The starting design is a 63-residue minibinder against a DUF3052 domain-containing protein from Bacteroidota. All structures and binding outcomes here are computational estimates, and none has been measured.

Target: MSKPLYLKMGIKEGCKVAVIHPPEDFATFFSNVPFEITWSEDPSEANLVHFFPKNISNLEEKLFVLQDQIDKEGMIWVSWFKKASKIPTDIDEDIIRDTALNLKLVDVKVCSVSDQYSALKLVIRKHLR

Starting binder: QEVSPLQNPEEEAITEVARRGTDIVVRELKRAGVKLSRFLEFRVRVAVLYILRRLLKAIAENQ

The binder's second helix lies across an acidic, helical face of the target. Its Phe42 sits among the target's Glu60, Phe64, Thr99, Asn102 and Leu103, and its Arg53 forms salt bridges with Asp94 and Asp98. The binder's N-terminal loop runs beside the target strand carrying Asp107, Val108 and Lys109. Each trial edits the best binder so far, the parent.

## Trial 1: position 50

Tyrosine 50, which hydrogen-bonds to the target's Asp92 and rests against Asp94 and Ile95, goes to glutamate. The edit is predicted to be very harmful. The binder no longer docks convincingly, probably because a carboxylate replaces the ring amid acidic neighbours.

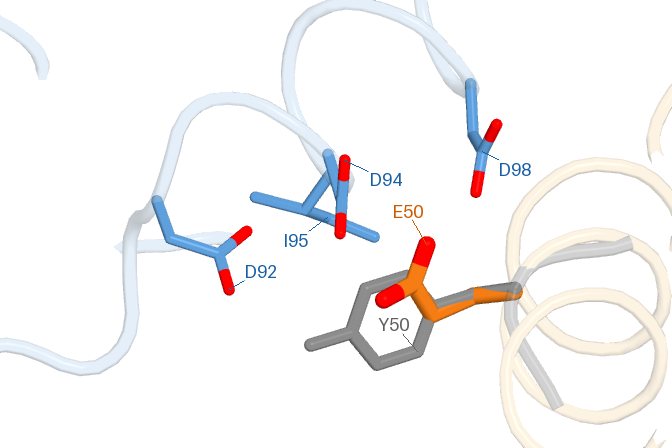
Tyrosine 50 to glutamate, laid onto the parent's pose, with the old side chain gray, the new one orange and target Asp92, Asp94, Ile95 and Asp98 blue. Dashes in these pictures mark polar contacts in a single prediction; the discussion ignores those that don't recur across predictions.

## Trial 2: position 18

Alanine 18 to serine alters a first-helix residue with no lasting target contact. It is predicted to be harmful. Serine makes none either, so the interface offers no explanation, though serine's lower helix propensity could matter.

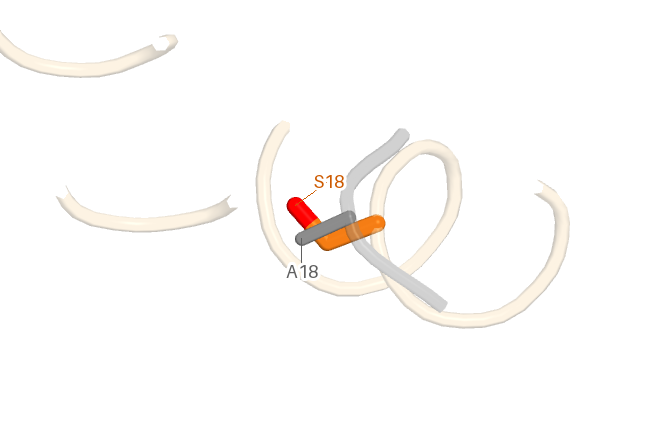
Alanine 18 to serine, with no target residue near enough to draw.

## Trial 3: position 57

Lysine 57, in the second helix, only grazes the target's Asp94 and is changed to threonine. The prediction is strongly harmful, with no dependable binding mode left. So light a contact hardly explains this; lost charge attraction or a less stable helix may contribute.

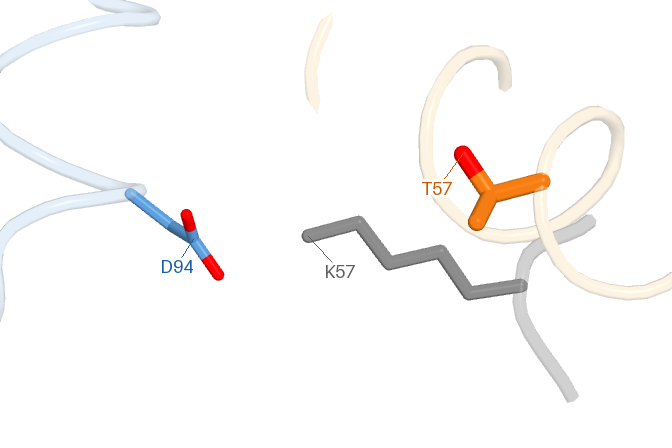
Lysine 57 to threonine, beside target Asp94.

## Trial 4: position 39

Phenylalanine 39 to isoleucine replaces a ring lying against the target's Glu61 and Phe64. This is predicted to be helpful and is carried forward. Isoleucine keeps only the Phe64 contact, while the binder's Arg54 gains a salt bridge to the target's Asp92. The smaller side chain may let the helix settle differently.

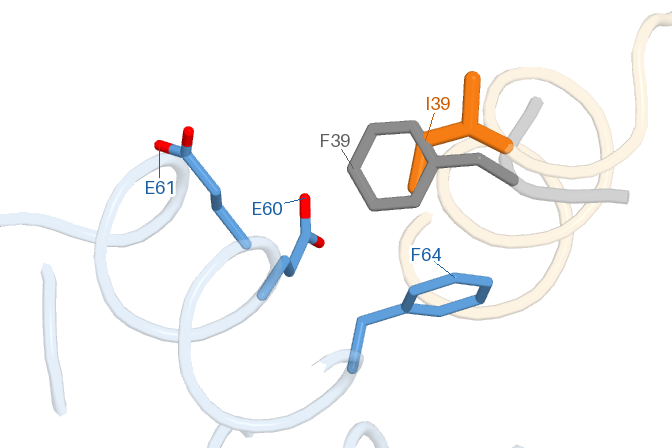
Phenylalanine 39 to isoleucine, with target Glu60, Glu61 and Phe64.

## Trial 5: positions 7 and 39

Glutamine 7, against the target's Arg97, goes to leucine, and isoleucine 39, against its Phe64, goes to histidine. Together they are predicted to be harmful. Both keep their partners, but the binder's Tyr50 loses its hydrogen bond to the target's Asp92. Neither edit can be singled out.

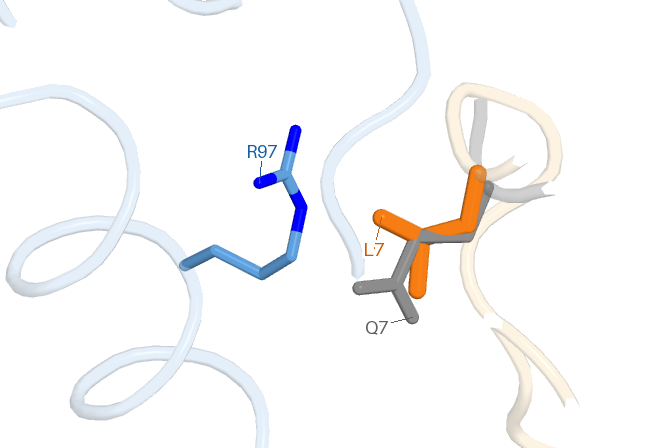
Glutamine 7 to leucine, beside target Arg97.

## Trial 6: positions 2 and 46

Glutamate 2 to aspartate shortens a loop residue that brushes the target's Leu101 and Arg125. Valine 46 to leucine enlarges one nestled against its Thr99 and Asn102. The pair is predicted to be very harmful, leaving the binder's placement uncertain. Crowding by leucine is plausible, but the edits are confounded.

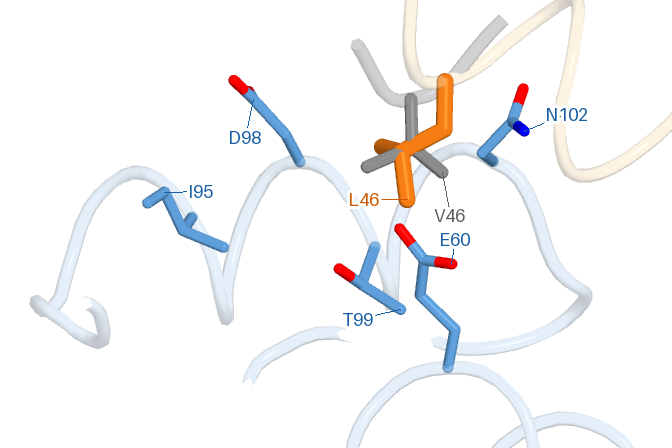
Valine 46 to leucine, among target Glu60, Ile95, Asp98, Thr99 and Asn102.

## Trial 7: position 7

Glutamine 7, still against the target's Arg97, goes to methionine. The edit is predicted to be helpful and joins the parent. The partner is unchanged, so the contacts say little, but a flexible nonpolar chain may suit the aliphatic stem of arginine.

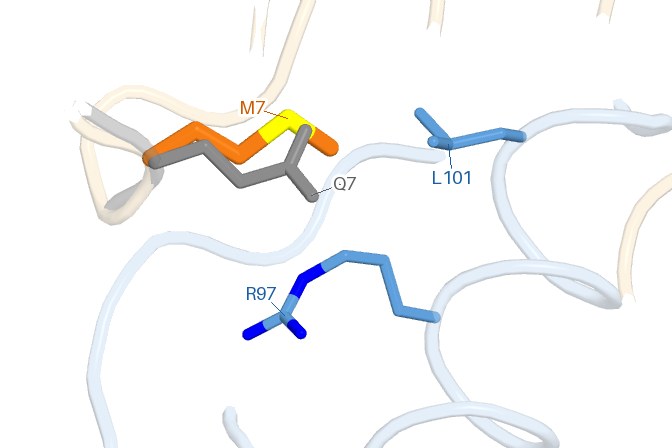
Glutamine 7 to methionine, with target Arg97 and Leu101.

## Trial 8: position 50

Tyrosine 50 to arginine removes the ring that hydrogen-bonds to the target's Asp92 and contacts Asp94 and Ile95. The predicted effect is harmful. Arginine retains only Ile95, and the binder's Arg54 loses a salt bridge to the target's Asp94. Positive charge without a partner apparently cannot replace the tyrosine's contacts.

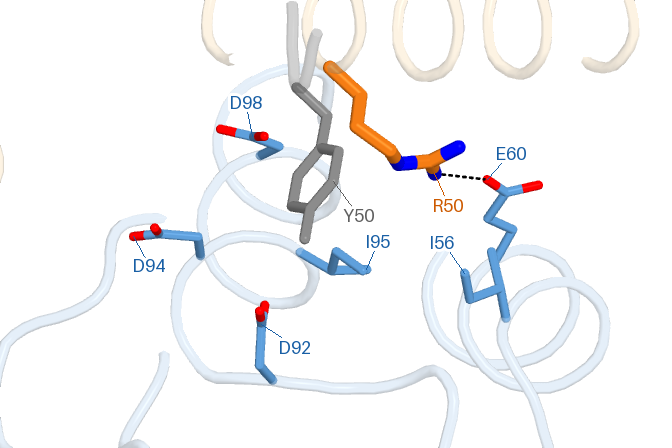
Tyrosine 50 to arginine, with target Glu60, Asp92, Asp94 and Ile95.

## Trial 9: positions 39 and 44

Isoleucine 39, against the target's Phe64, returns to phenylalanine, and valine 44, which has no stable target contact, goes to isoleucine. The combination is predicted to be harmless but no better, so the parent stays. The ring regains the target's Glu61, while the binder's Arg43 loses its contacts with Glu60 and Glu61. Isoleucine's advantage at 39 may depend on context, or the edit at 44 may compensate.

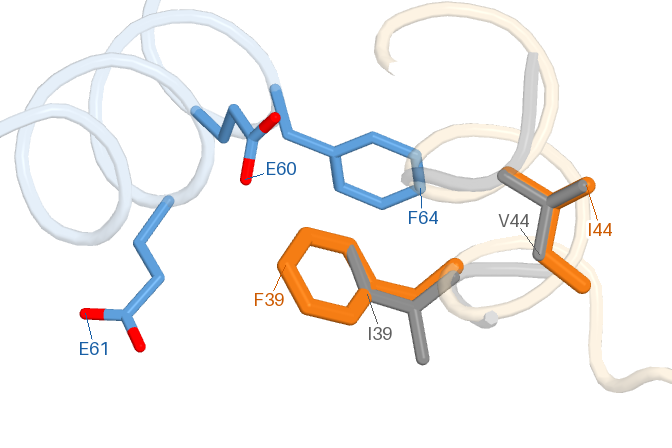
Isoleucine 39 to phenylalanine and valine 44 to isoleucine, with target Glu60, Glu61 and Phe64.

## Trial 10: positions 49 and 50

Leucine 49, lying against the target's Asp98, goes to histidine, and tyrosine 50, contacting its Asp92, Asp94 and Ile95, goes to arginine. The pair is predicted to be helpful, and both are kept.

Histidine hydrogen-bonds to the target's Asp98 and Asn102, and arginine now forms a salt bridge with Glu60 while keeping Ile95. The binder's Arg38 also gains a salt bridge to the target's Asp68, although its Ser4 loses a hydrogen bond to the Asp107 backbone. Arginine alone was predicted to be harmful on this same parent, so adding histidine makes the difference, perhaps by seating the helix where arginine can reach Glu60. Histidine alone is untested.

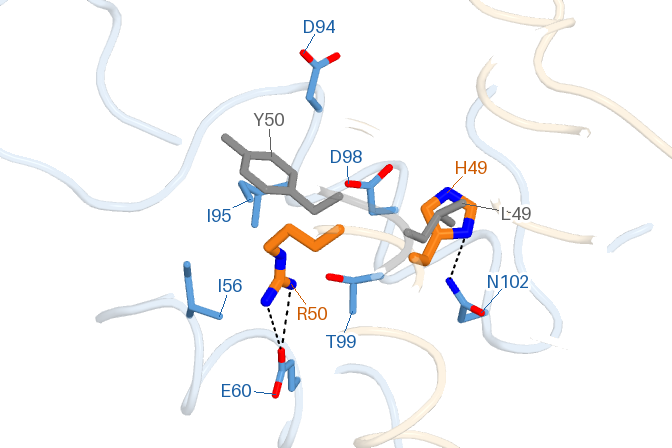
Leucine 49 to histidine and tyrosine 50 to arginine, with target Glu60, Ile95, Asp98 and Asn102.

## Trial 11: positions 4 and 50

Serine 4, hydrogen-bonded to the target's Asp107, goes to leucine, and arginine 50, contacting its Glu60 and Ile95, goes to asparagine. This is predicted to be severely harmful. Leucine finds no regular partner, and asparagine hydrogen-bonds to the target's Asp98, which loses its bond to the binder's His49. Both loop and helix give up polar anchors, so either edit could be responsible.

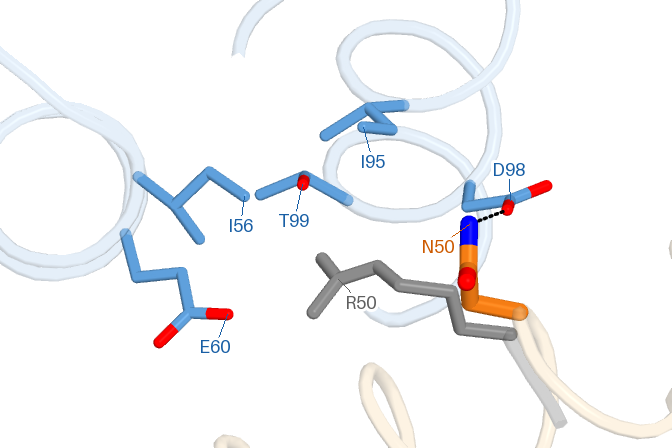
Arginine 50 to asparagine, with target Glu60, Ile95 and Asp98.

## Trial 12: position 38

Arginine 38 to proline removes a side chain that leans on the target's Phe64 and pairs with Asp68. The change is predicted to be harmless, without a gain, and is not kept. Proline only skims Phe64, so the salt bridge seems dispensable. Proline is often tolerated this near the start of a helix.

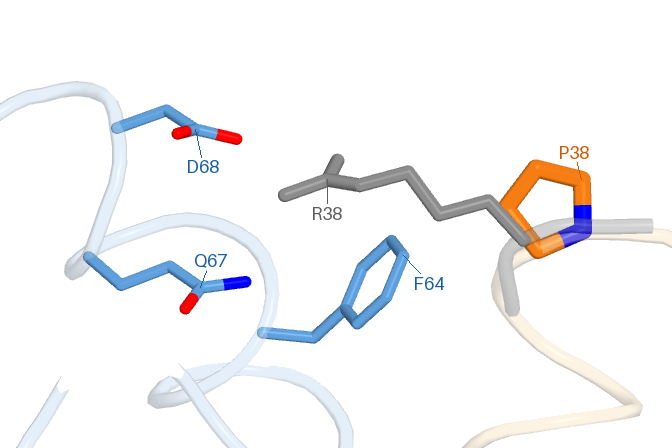
Arginine 38 to proline, with target Phe64, Gln67 and Asp68.

## Trial 13: position 46

Valine 46, against the target's Asn102, goes to asparagine. The edit is predicted to be harmful. Asparagine hydrogen-bonds to the target's Glu60 and Asn102, but the binder's His49 loses its bond to Asn102 and its Arg53 the salt bridge to Asp94. The new bonds seem to come at the expense of a better arrangement.

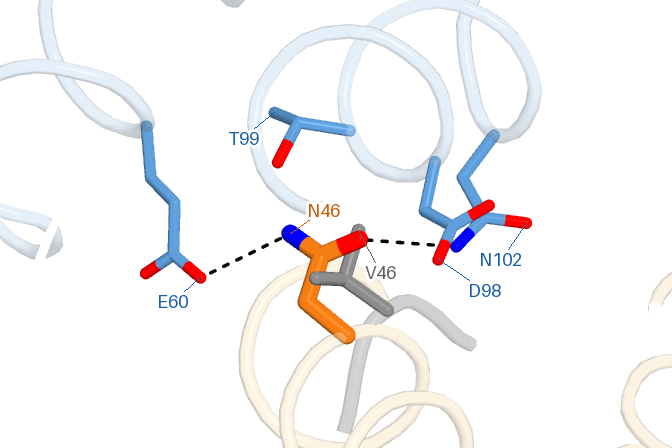
Valine 46 to asparagine, with target Glu60, Asp98, Thr99 and Asn102.

## Trial 14: position 2

Glutamate 2 to aspartate is tried alone. The glutamate now contacts the target's Val106, Arg125 and Lys126, hydrogen-bonding to the Lys126 backbone. The prediction is a harmless, neutral swap, and the parent stands. Aspartate keeps that bond and adds bonding to the target's His127. This points to leucine 46 as the problem in trial 6, although the parent differs.

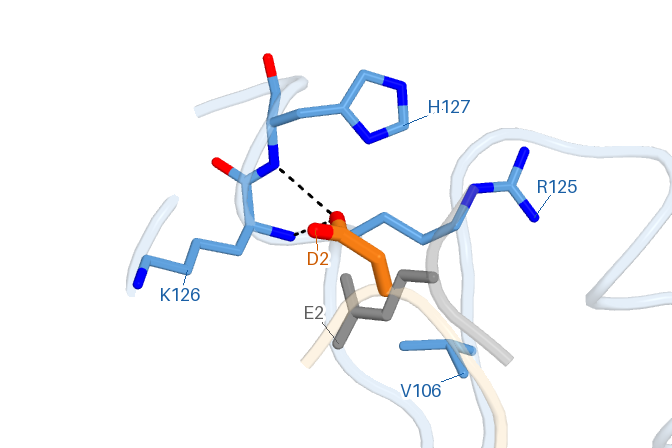
Glutamate 2 to aspartate, with target Val106, Arg125, Lys126 and His127.

## Trial 15: positions 42 and 53

Phenylalanine 42, surrounded by the target's Glu60, Phe64, Thr99, Asn102 and Leu103, goes to leucine. Arginine 53, paired with its Asp94 and Asp98, goes to glutamine. The two are predicted to be very harmful, and no reliable complex emerges. Leucine probably underfills the site and glutamine cannot form salt bridges, but their shares are unknown.

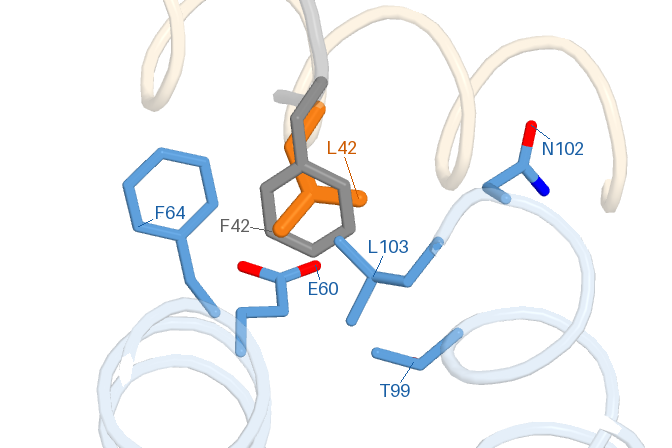
Phenylalanine 42 to leucine, among target Glu60, Phe64, Thr99, Asn102 and Leu103.

## Trial 16: position 5

Proline 5, resting on the target's Val108, goes to glutamate. This is predicted to be harmless, leaving the parent in place. Glutamate keeps Val108 and adds a backbone hydrogen bond with Asp107. The binder's Gln1 gains contacts while its Glu2 loses one, suggesting that the loop has comparable ways to lie.

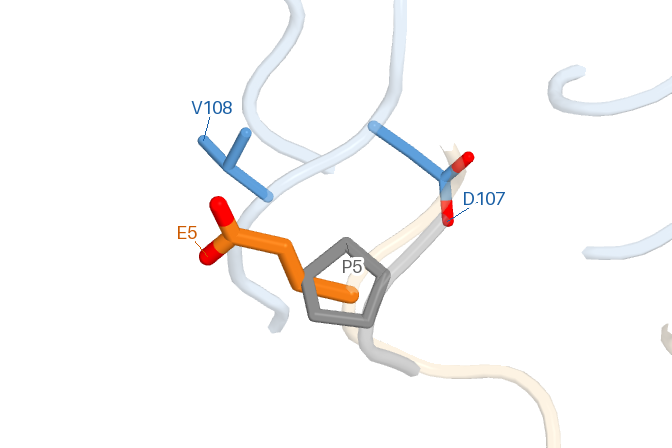
Proline 5 to glutamate, with target Asp107 and Val108.

## Trial 17: position 43

Arginine 43 to asparagine replaces a residue in glancing contact with the target's Glu60 and Glu61. It is predicted to be strongly harmful. Asparagine makes no persistent contact, the binder's Arg50 leaves the target's Ile95, and its Arg53 loses the bridge to Asp94. Arginine's charge and helix preference may both help hold the helix in place.

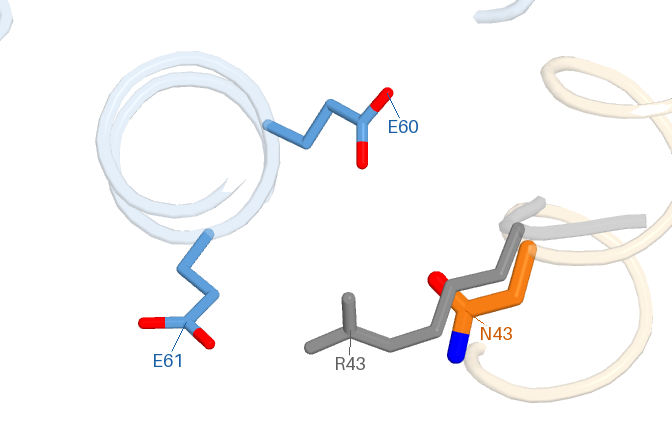
Arginine 43 to asparagine, with target Glu60 and Glu61.

## What the target wants

The best design comes from trial 10 and carries Met7, Ile39, His49 and Arg50. It is predicted to bind far better than the start, with a confidently modelled interface.

Final binder: QEVSPLMNPEEEAITEVARRGTDIVVRELKRAGVKLSRILEFRVRVAVHRILRRLLKAIAENQ

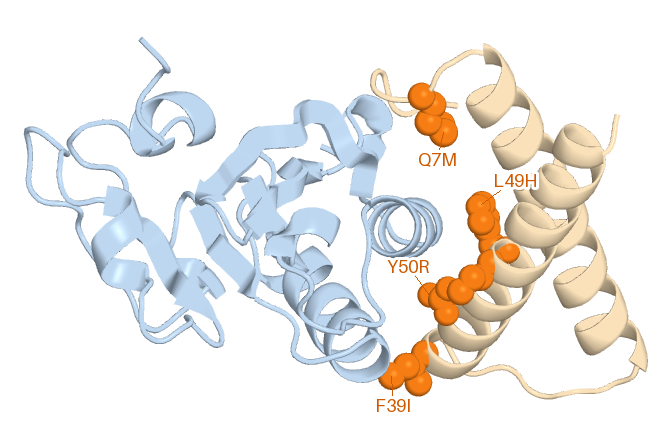
The final complex, with the target pale blue, the binder pale orange and side chains differing from the start as orange spheres.

The predictions favor a positively charged helix with a nonpolar core of contacts. That core is the binder's Phe42 and Ile39 against the target's Phe64, and a compact Val46 beside its Asn102. Around it, the binder's His49 bonds to Asp98 and Asn102, Arg50 reaches Glu60 when His49 accompanies it, and Arg53 pairs with Asp94 and Asp98. The binder's Arg43 and Lys57 are worth keeping despite their light contacts, as is Ala18.

In the binder's loop, the predictions favor methionine at 7 against the target's Arg97, and probably a hydrogen-bonding residue at 4. Positions 2 and 5, like 38 in the helix, tolerate the changes tried. The predictions disfavor an acid at 50, asparagine and probably extra bulk at 46, short neutral residues at 43 or 57, and giving up Phe42 and Arg53 together.